Q: The target is a PRD domain-containing protein from Companilactobacillus.

Target sequence: MQNKWDIPEISKIIKESKYPKGTLDILKYTLGEMHKRGIILTELQLTVLTNHLAEMVMRSRDNNPLDPVDEALFNGVSDKSLDLAKNITERIGNLAPSEPLVLSIHFENAIENN

Starting binder: MSRSELLRQLRIQYRSFIKFFKRRASRKNAKSLRALEKYFTSQTERLFRRLSRREEEEEEEEEEE

Predicted structure:
């Protein structure tokens, strides 16, 4: 079975985002990369992730970088989650170094899906 | 699932993120922790407002077949 992202809440986030096409494109990319790595999110987690991705695209295109964070707060995030987050952050481009750290929490949260 | 239940679960989800950071916080990174809490809280509030307008959007988003 394939992951489904046609949930109405997700569609609403994309359509109402400042950059709908960019957000949809990165969501599709992210879903593919998640599948390659065996990372599966619930519908709720995917909804939350989509909103975060929309905001990342906005920060990138508006040149409004995320504030720095202390890396120590992210100790314990798996290499799998962080590597995926770095990949996605690089794909979007023009994002602050804090972005992959913050994004990684969304993937790390998937470990709690039981 | 009802709209109210979905929005309540969104709040629980964001608090799960905050728990992760609180277990790793120290006085040395209190400022960064506070900034992250504000960030996720604001993000959750924006999403909550968007989804709270479902009634209007639901009628408009229905795909025609």
């Amino acid at each position: 079975m394939q992951n489904k992202w046609d949930i109405p809440e997700i569609s609403k986030i994309i359509k109402e985002s400042k950059y709908p096409k960019g957000t949809l494109d990165i969501l599709k990319y992210t879903l593919g990369e998640m599948h390659k790595r065996g990372i599966i999110l619930t519908e709720l987690q995917l909804t939350v992730l989509t909103n975060h991705l929309a905001e990342m695209v906005m920060r990138s295109r508006d040149n409004n970088p995320l504030d720095p964070v202390d890396e120590a707060l992210f100790n314990g995030v798996s290499d799998k989650s962080l590597d995926l987050a770095k990949n996605i952050t690089e794909r979007i481009g023009n994002l602050a170094p804090s972005e992959p750290l913050v994004l990684s929490i969304h993937f790390e949260n998937a470990i709690e899906n039981n | 699932m009802s709209r109210s239940e979905l929005l309540r679960q969104l709040r629980i989800q964001y608090r799960s993120f905050i728990k992760f950071f609180k277990r790793r916080a120290s006085r040395k990174n209190a400022k960064s922790l506070r900034a992250l809490e504000k960030y996720f809280t604001s993000q959750t509030e924006r999403l909550f407002r968007r989804l709270s307008r479902r009634e209007e959007e639901e009628e408009e988003e229905e795909e025609e077949e």

A: The structures and binding outcomes here are computed predictions, with no measured affinities behind them.

Q: The first trial changes the binder with p.Phe17Trp, p.Ala25Val and p.Leu51His. What happens?

A: Predicted binding is much weaker, so the start remains the reference, meaning the best design so far. Phe17, in helix 1, lies against target Val48, Ile105, His106 and Asn109. Ala25, in the loop, grazes target Leu73, and Leu51, in helix 2, meets target Glu9. The variant has no reliable placement. Tryptophan may be too bulky, but the three replacements cannot be separated.

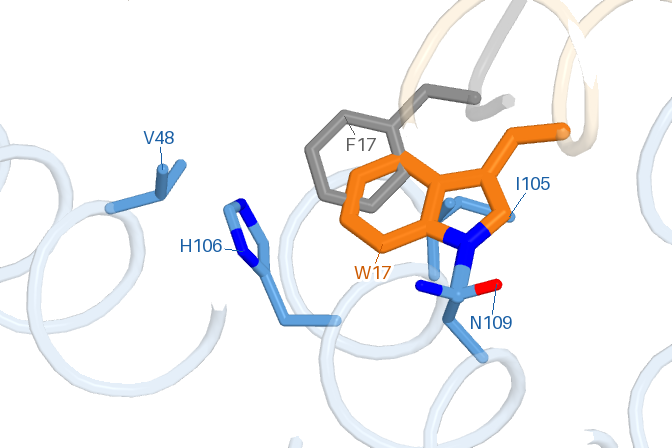
Binder p.Phe17Trp, with the old side chain gray, the new one orange, and target Val48, Ile105, His106 and Asn109 blue. Throughout, dashed lines are the polar contacts of just the one model drawn; the discussion ignores those that don't recur across predictions.

Q: What about p.Gln43Pro?

A: The binder is far less likely to bind, by the model. Gln43 hydrogen-bonds to target His52 and Glu55, whereas the variant finds no dependable pose. Proline cannot supply those side-chain bonds and probably distorts helix 2.

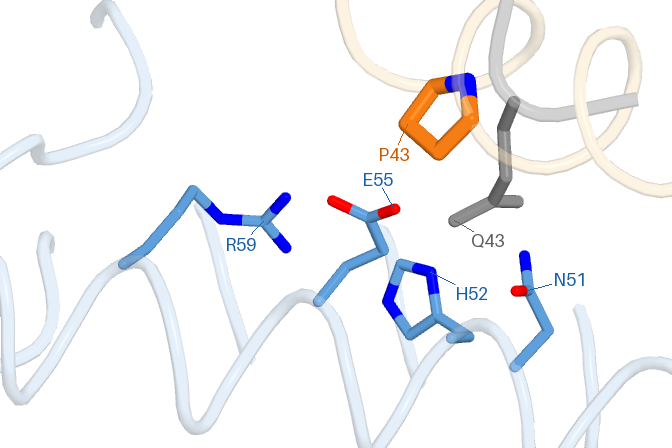
Binder p.Gln43Pro beside target Asn51, His52, Glu55 and Arg59.

Q: And p.Arg24Met with p.Asn29Asp?

A: Predicted binding is far weaker. Arg24, in helix 1, touches target Leu73 and bonds to the backbone of target Asn75, while loop residue Asn29 rests on target Asp70 and Leu73. The variant's placement is uncertain. Aspartate might be repelled by target Asp70, though neither replacement is isolated.

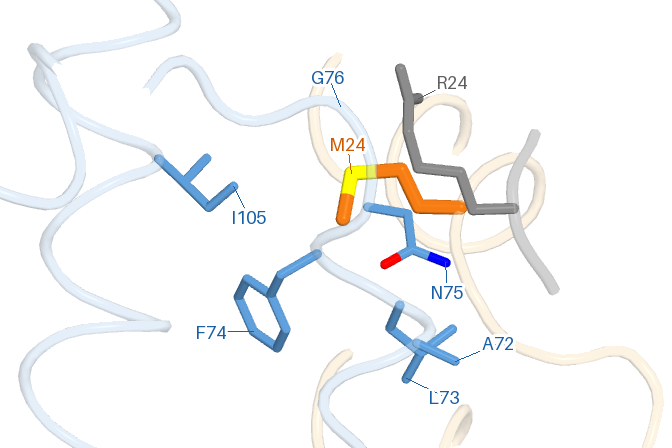
Binder p.Arg24Met, overlaid on the earlier pose, near target Leu73, Asn75 and Gly76.

Q: How does p.Leu6Phe fare?

A: Predicted binding is about the same, and the reference stays. Leu6, early in helix 1, touches target Glu9. Phenylalanine also reaches target Leu44 and Thr47, but the extra contact brings no evident benefit.

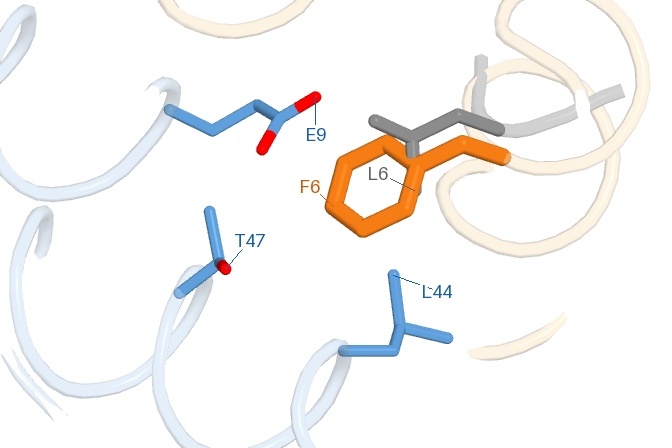
Binder p.Leu6Phe with target Glu9, Leu44 and Thr47.

Q: What does p.Leu36Tyr do?

A: By the model, it makes the binder much less likely to bind. Leu36, in helix 2, nestles against target Val69 and Phe74. Tyrosine keeps both, adds target Leu73 and bonds to the backbone of target Asp70. Binder Ser32 switches its own bond from that backbone to the side chain, and binder Arg24 and Asn29 lose packing. The larger, more polar ring may unsettle this hydrophobic patch, though the contacts hardly explain so large a drop.

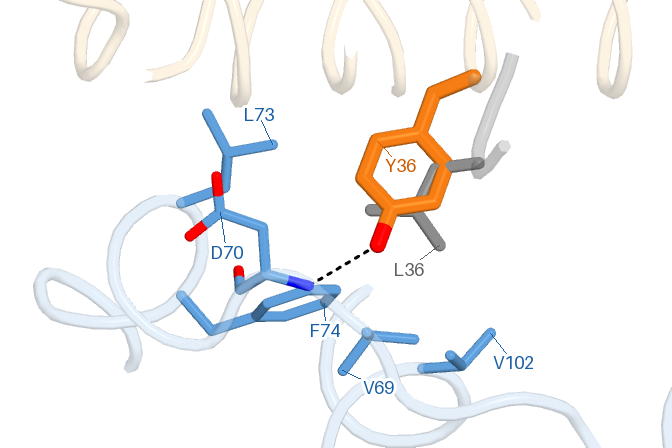
Binder p.Leu36Tyr among target Val69, Asp70, Leu73 and Phe74.

Q: What follows from p.Phe20His plus p.Leu36Lys?

A: Much weaker predicted binding. Phe20, in helix 1, covers target Val77 and Ile105, and Leu36 covers target Val69 and Phe74. With both made polar, no convincing pose emerges. Burying lysine's charge is plausibly costly, but this pair alone cannot establish that.

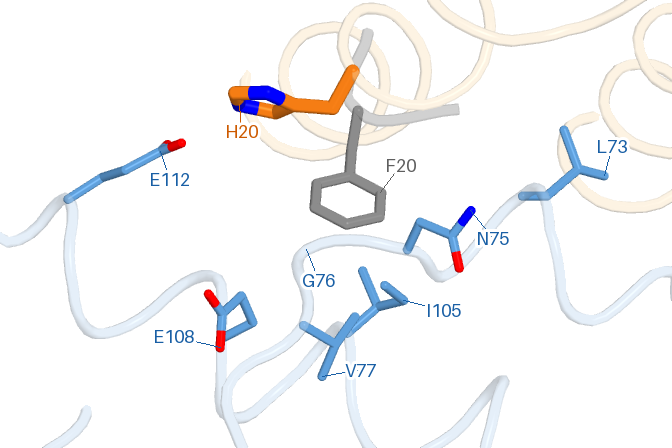
Binder p.Phe20His, superimposed on the earlier pose, near target Val77, Ile105 and Glu108.

Q: How about p.Gln13Asn?

A: Predicted binding is stronger, and this becomes the reference. Gln13, in helix 1, hydrogen-bonds to target Asn109, while the shorter asparagine only brushes target Leu44, Gln45, Val48 and Asn109. Binder Phe20 gains target Glu108, binder Leu36 trades target Val69 for Leu73, and binder Ser32 and Arg53 each lose a polar link. The helices may settle differently, but the contacts offer no clear explanation.

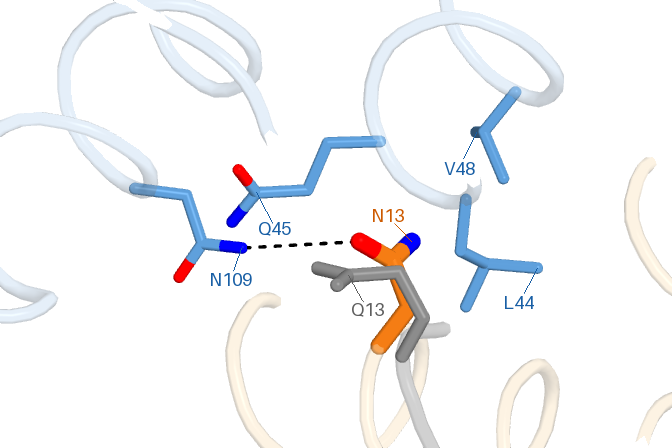
Binder p.Gln13Asn with target Leu44, Gln45, Val48 and Asn109.

Q: What comes of combining p.Arg46Tyr, p.Arg53Ala and p.Arg54His?

A: The design is less likely to bind, by the model. Along helix 2, Arg46 and Arg54 form salt bridges with target Glu55 and Glu16 respectively, and Arg53 just grazes Glu16. Tyr46 instead leans on target Asn51, Ala53 makes no lasting contact, and His54 hydrogen-bonds to target Glu9. Binder Gln43 also loses target Glu55. Removing positive charge opposite these glutamates is a likely cause, though no single replacement can be blamed.

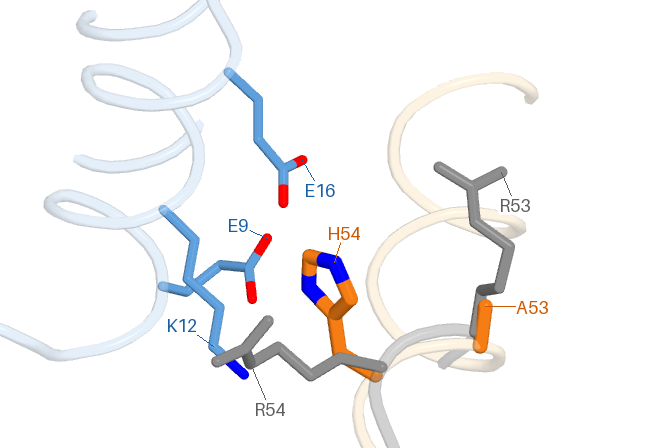
Binder p.Arg54His and p.Arg53Ala near target Glu9, Lys12 and Glu16, with the old binder overlaid on the new pose.

Q: And p.Met1Phe?

A: Predicted binding is weaker. Met1, at the binder's tip, scarcely meets target Glu9, whereas phenylalanine lies against target Leu44. Far away, binder Phe20 gains target Gly76 and binder Leu33 loses target Leu73. These small shifts leave the decline unexplained.

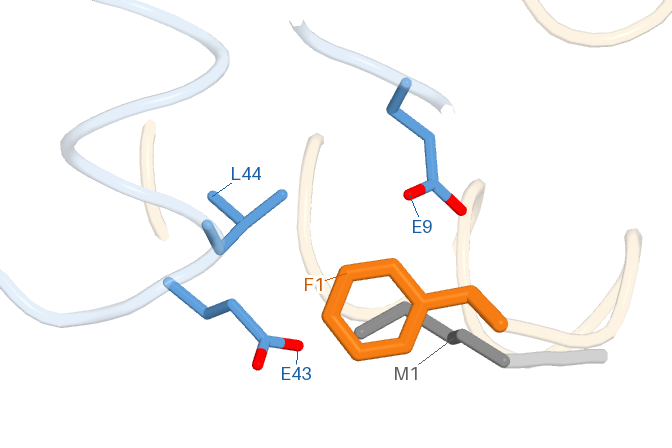
Binder p.Met1Phe beside target Glu9, Glu43 and Leu44.

Q: What does p.Phe20His do by itself?

A: It leaves predicted binding essentially unchanged, and is not kept. In this reference, Phe20 touches target Phe74, Val77, Ile105 and Glu108. Histidine retains the latter two and hydrogen-bonds to target Asn109, perhaps offsetting the lost packing. This points toward p.Leu36Lys as the problem in the earlier pair, although the reference has since changed.

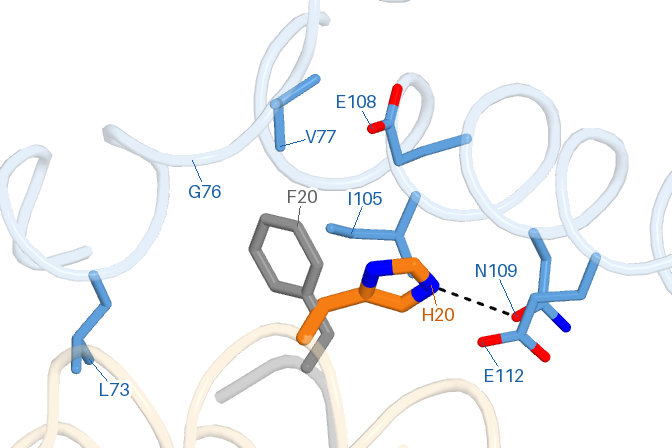
Binder p.Phe20His with target Val77, Ile105, Glu108 and Asn109.

Q: How do p.Leu10Ala, p.Arg24Ile and p.Tyr39Leu fare together?

A: The binder becomes far less likely to bind, by the model. Leu10, in helix 1, rests on target Leu44, and Arg24 engages target Leu73 and Asn75. Tyr39, in helix 2, bonds to target His52 and touches target Leu66. The variant cannot be placed with confidence. It gives up hydrophobic bulk and two hydrogen-bonding side chains, and any of these losses could matter.

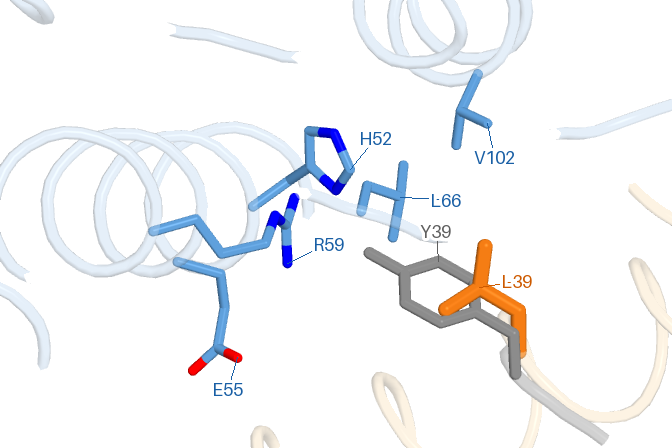
Binder p.Tyr39Leu near target His52, Arg59 and Leu66.

Q: What about p.Phe20Ala with p.Leu51Arg?

A: Predicted binding is much weaker. Phe20's packing around target Ile105 and Leu51's contact with target Glu9 give way to an unreliable pose. Alanine may be too small to cover a surface that phenylalanine and histidine both reach, but the arginine could also contribute.

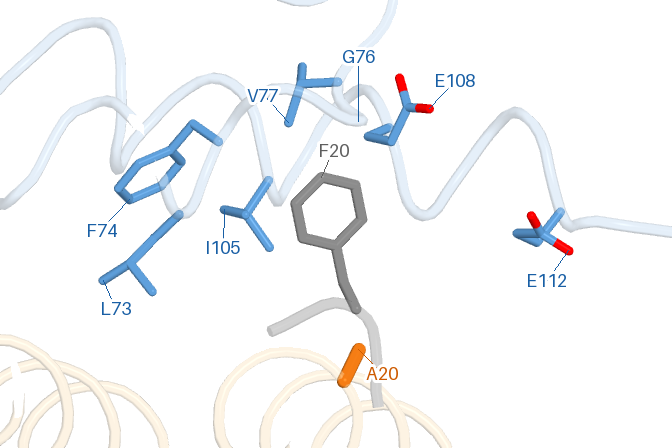
Binder p.Phe20Ala facing target Phe74, Val77, Ile105 and Glu108.

Q: And p.Phe20Ile with p.Phe21Leu?

A: This design is more likely to bind, by the model, and takes over as the reference. Ile20 keeps target Ile105 and Glu108, exchanging target Phe74 and Val77 for Asn109 and Glu112. Next to it, Leu21 preserves Phe21's contacts with target Leu73, Phe74 and Ile105. Binder Leu36 returns to target Val69, and binder Arg24 loses its bond to target Asn75. Smaller hydrophobic side chains may fit better here, but the gain belongs to the pair.

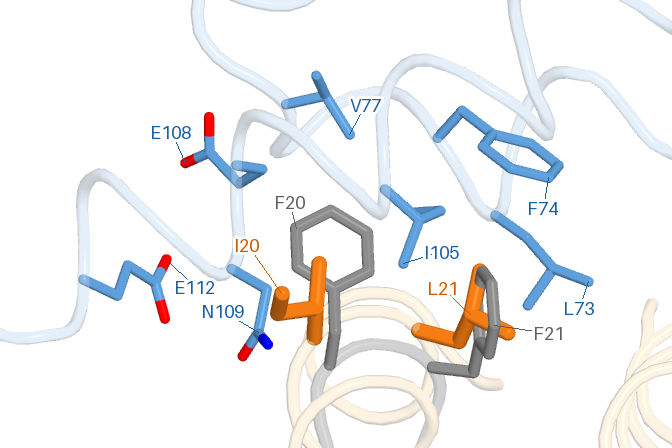
Binder p.Phe20Ile and p.Phe21Leu against target Leu73, Phe74, Ile105, Glu108, Asn109 and Glu112.

Q: What is the effect of p.Leu6Lys and p.Glu61Tyr?

A: Predicted binding holds about level, so neither is carried forward. Leu6 now only skims target Leu44, and lysine only skims target Glu9. Position 61, late in helix 2, has no consistent target contact either way. Both positions appear peripheral.

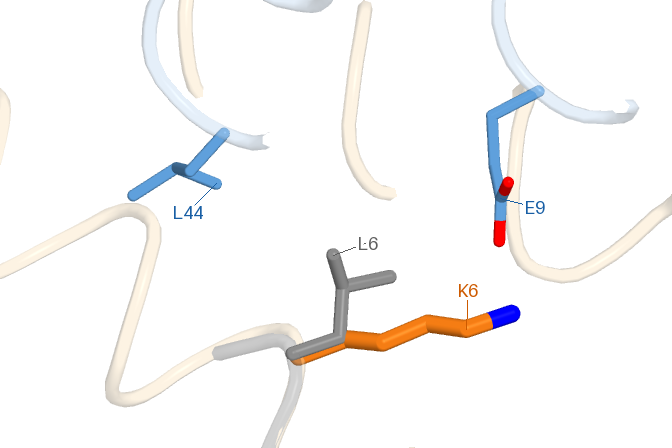
Binder p.Leu6Lys with target Glu9 and Leu44.

Q: How does p.Arg24Gln compare?

A: By the model, it is about as likely to bind as the reference, which stays. Both side chains lie along target Leu73, Asn75 and Gly76, so the positive charge seems dispensable here. Methionine and isoleucine came with other replacements, leaving open whether polarity matters.

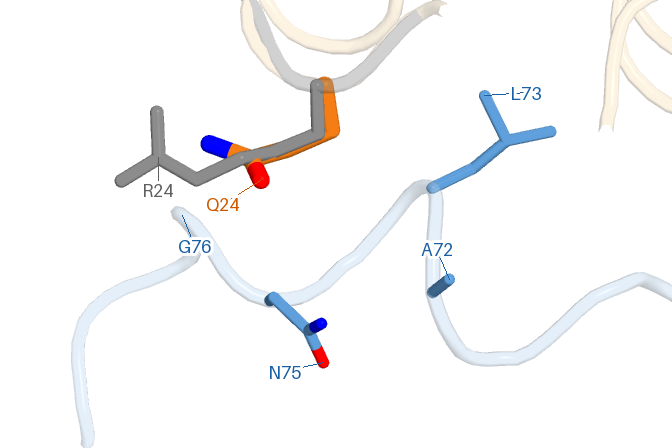
Binder p.Arg24Gln beside target Leu73, Asn75 and Gly76.

Q: What happens with p.Arg3Pro, p.Ser32Tyr and p.Leu33Phe?

A: Predicted binding is stronger, making this the reference. Position 3, at the start of helix 1, stays clear of the target before and after. Early in helix 2, Tyr32 gives up serine's bond to the backbone of target Asp70, but lies against that residue and target Val69. Phe33 touches target Leu73, as leucine does. The rings may cover this patch more fully, though no replacement can be credited individually.

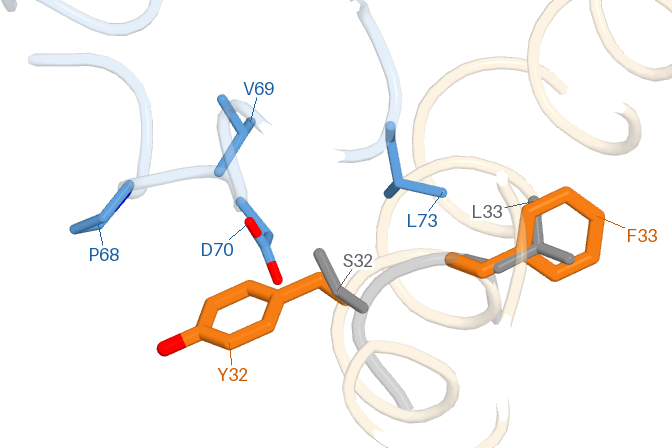
Binder p.Ser32Tyr and p.Leu33Phe with target Pro68, Val69, Asp70 and Leu73.

Q: Which design is best overall?

A: That one, carrying p.Arg3Pro, p.Gln13Asn, p.Phe20Ile, p.Phe21Leu, p.Ser32Tyr and p.Leu33Phe. Its predicted binding is much stronger than the start's, and its interface is modelled with confidence. Here binder Asn13 does hydrogen-bond to target Asn109, and binder Arg23 forms a salt bridge with target Glu112.

Final binder: MSPSELLRQLRINYRSFIKILKRRASRKNAKYFRALEKYFTSQTERLFRRLSRREEEEEEEEEEE

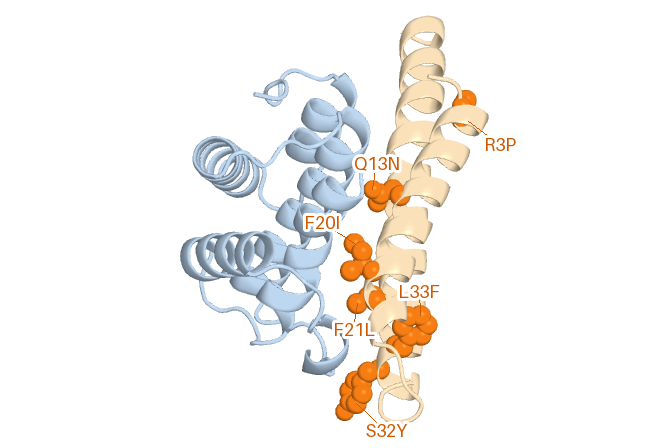
The whole final complex, with the target pale blue, the binder pale orange, and side chains that differ from the start as orange spheres.

Q: What does this target want from a binder?

A: The predictions favor well-fitted hydrophobic side chains over the target's nonpolar surface. Binder Phe17 covers target Val48 and Ile105, while binder Ile20, Leu21 and Leu36 span target Ile105, Leu73, Phe74 and Val69. Aromatic residues at binder positions 32 and 33 suit the edge of that patch, at least in combination. Binder Leu10, Phe40 and Leu47 add packing, though none is varied alone.

On the polar side, the predictions favor asparagine over glutamine at binder position 13, hydrogen bonds from binder Tyr39 and Gln43 around target His52, and arginines such as binder Arg46 and Arg50 opposite target Glu55 and Glu16. Binder positions 6, 24 and 61 tolerate some change.

They argue against proline at binder position 43, tyrosine or probably lysine at 36, and phenylalanine at 1. Less certainly, they discourage alanine at 20 and removing several arginines from helix 2. Extra contacts alone do not ensure stronger predicted binding.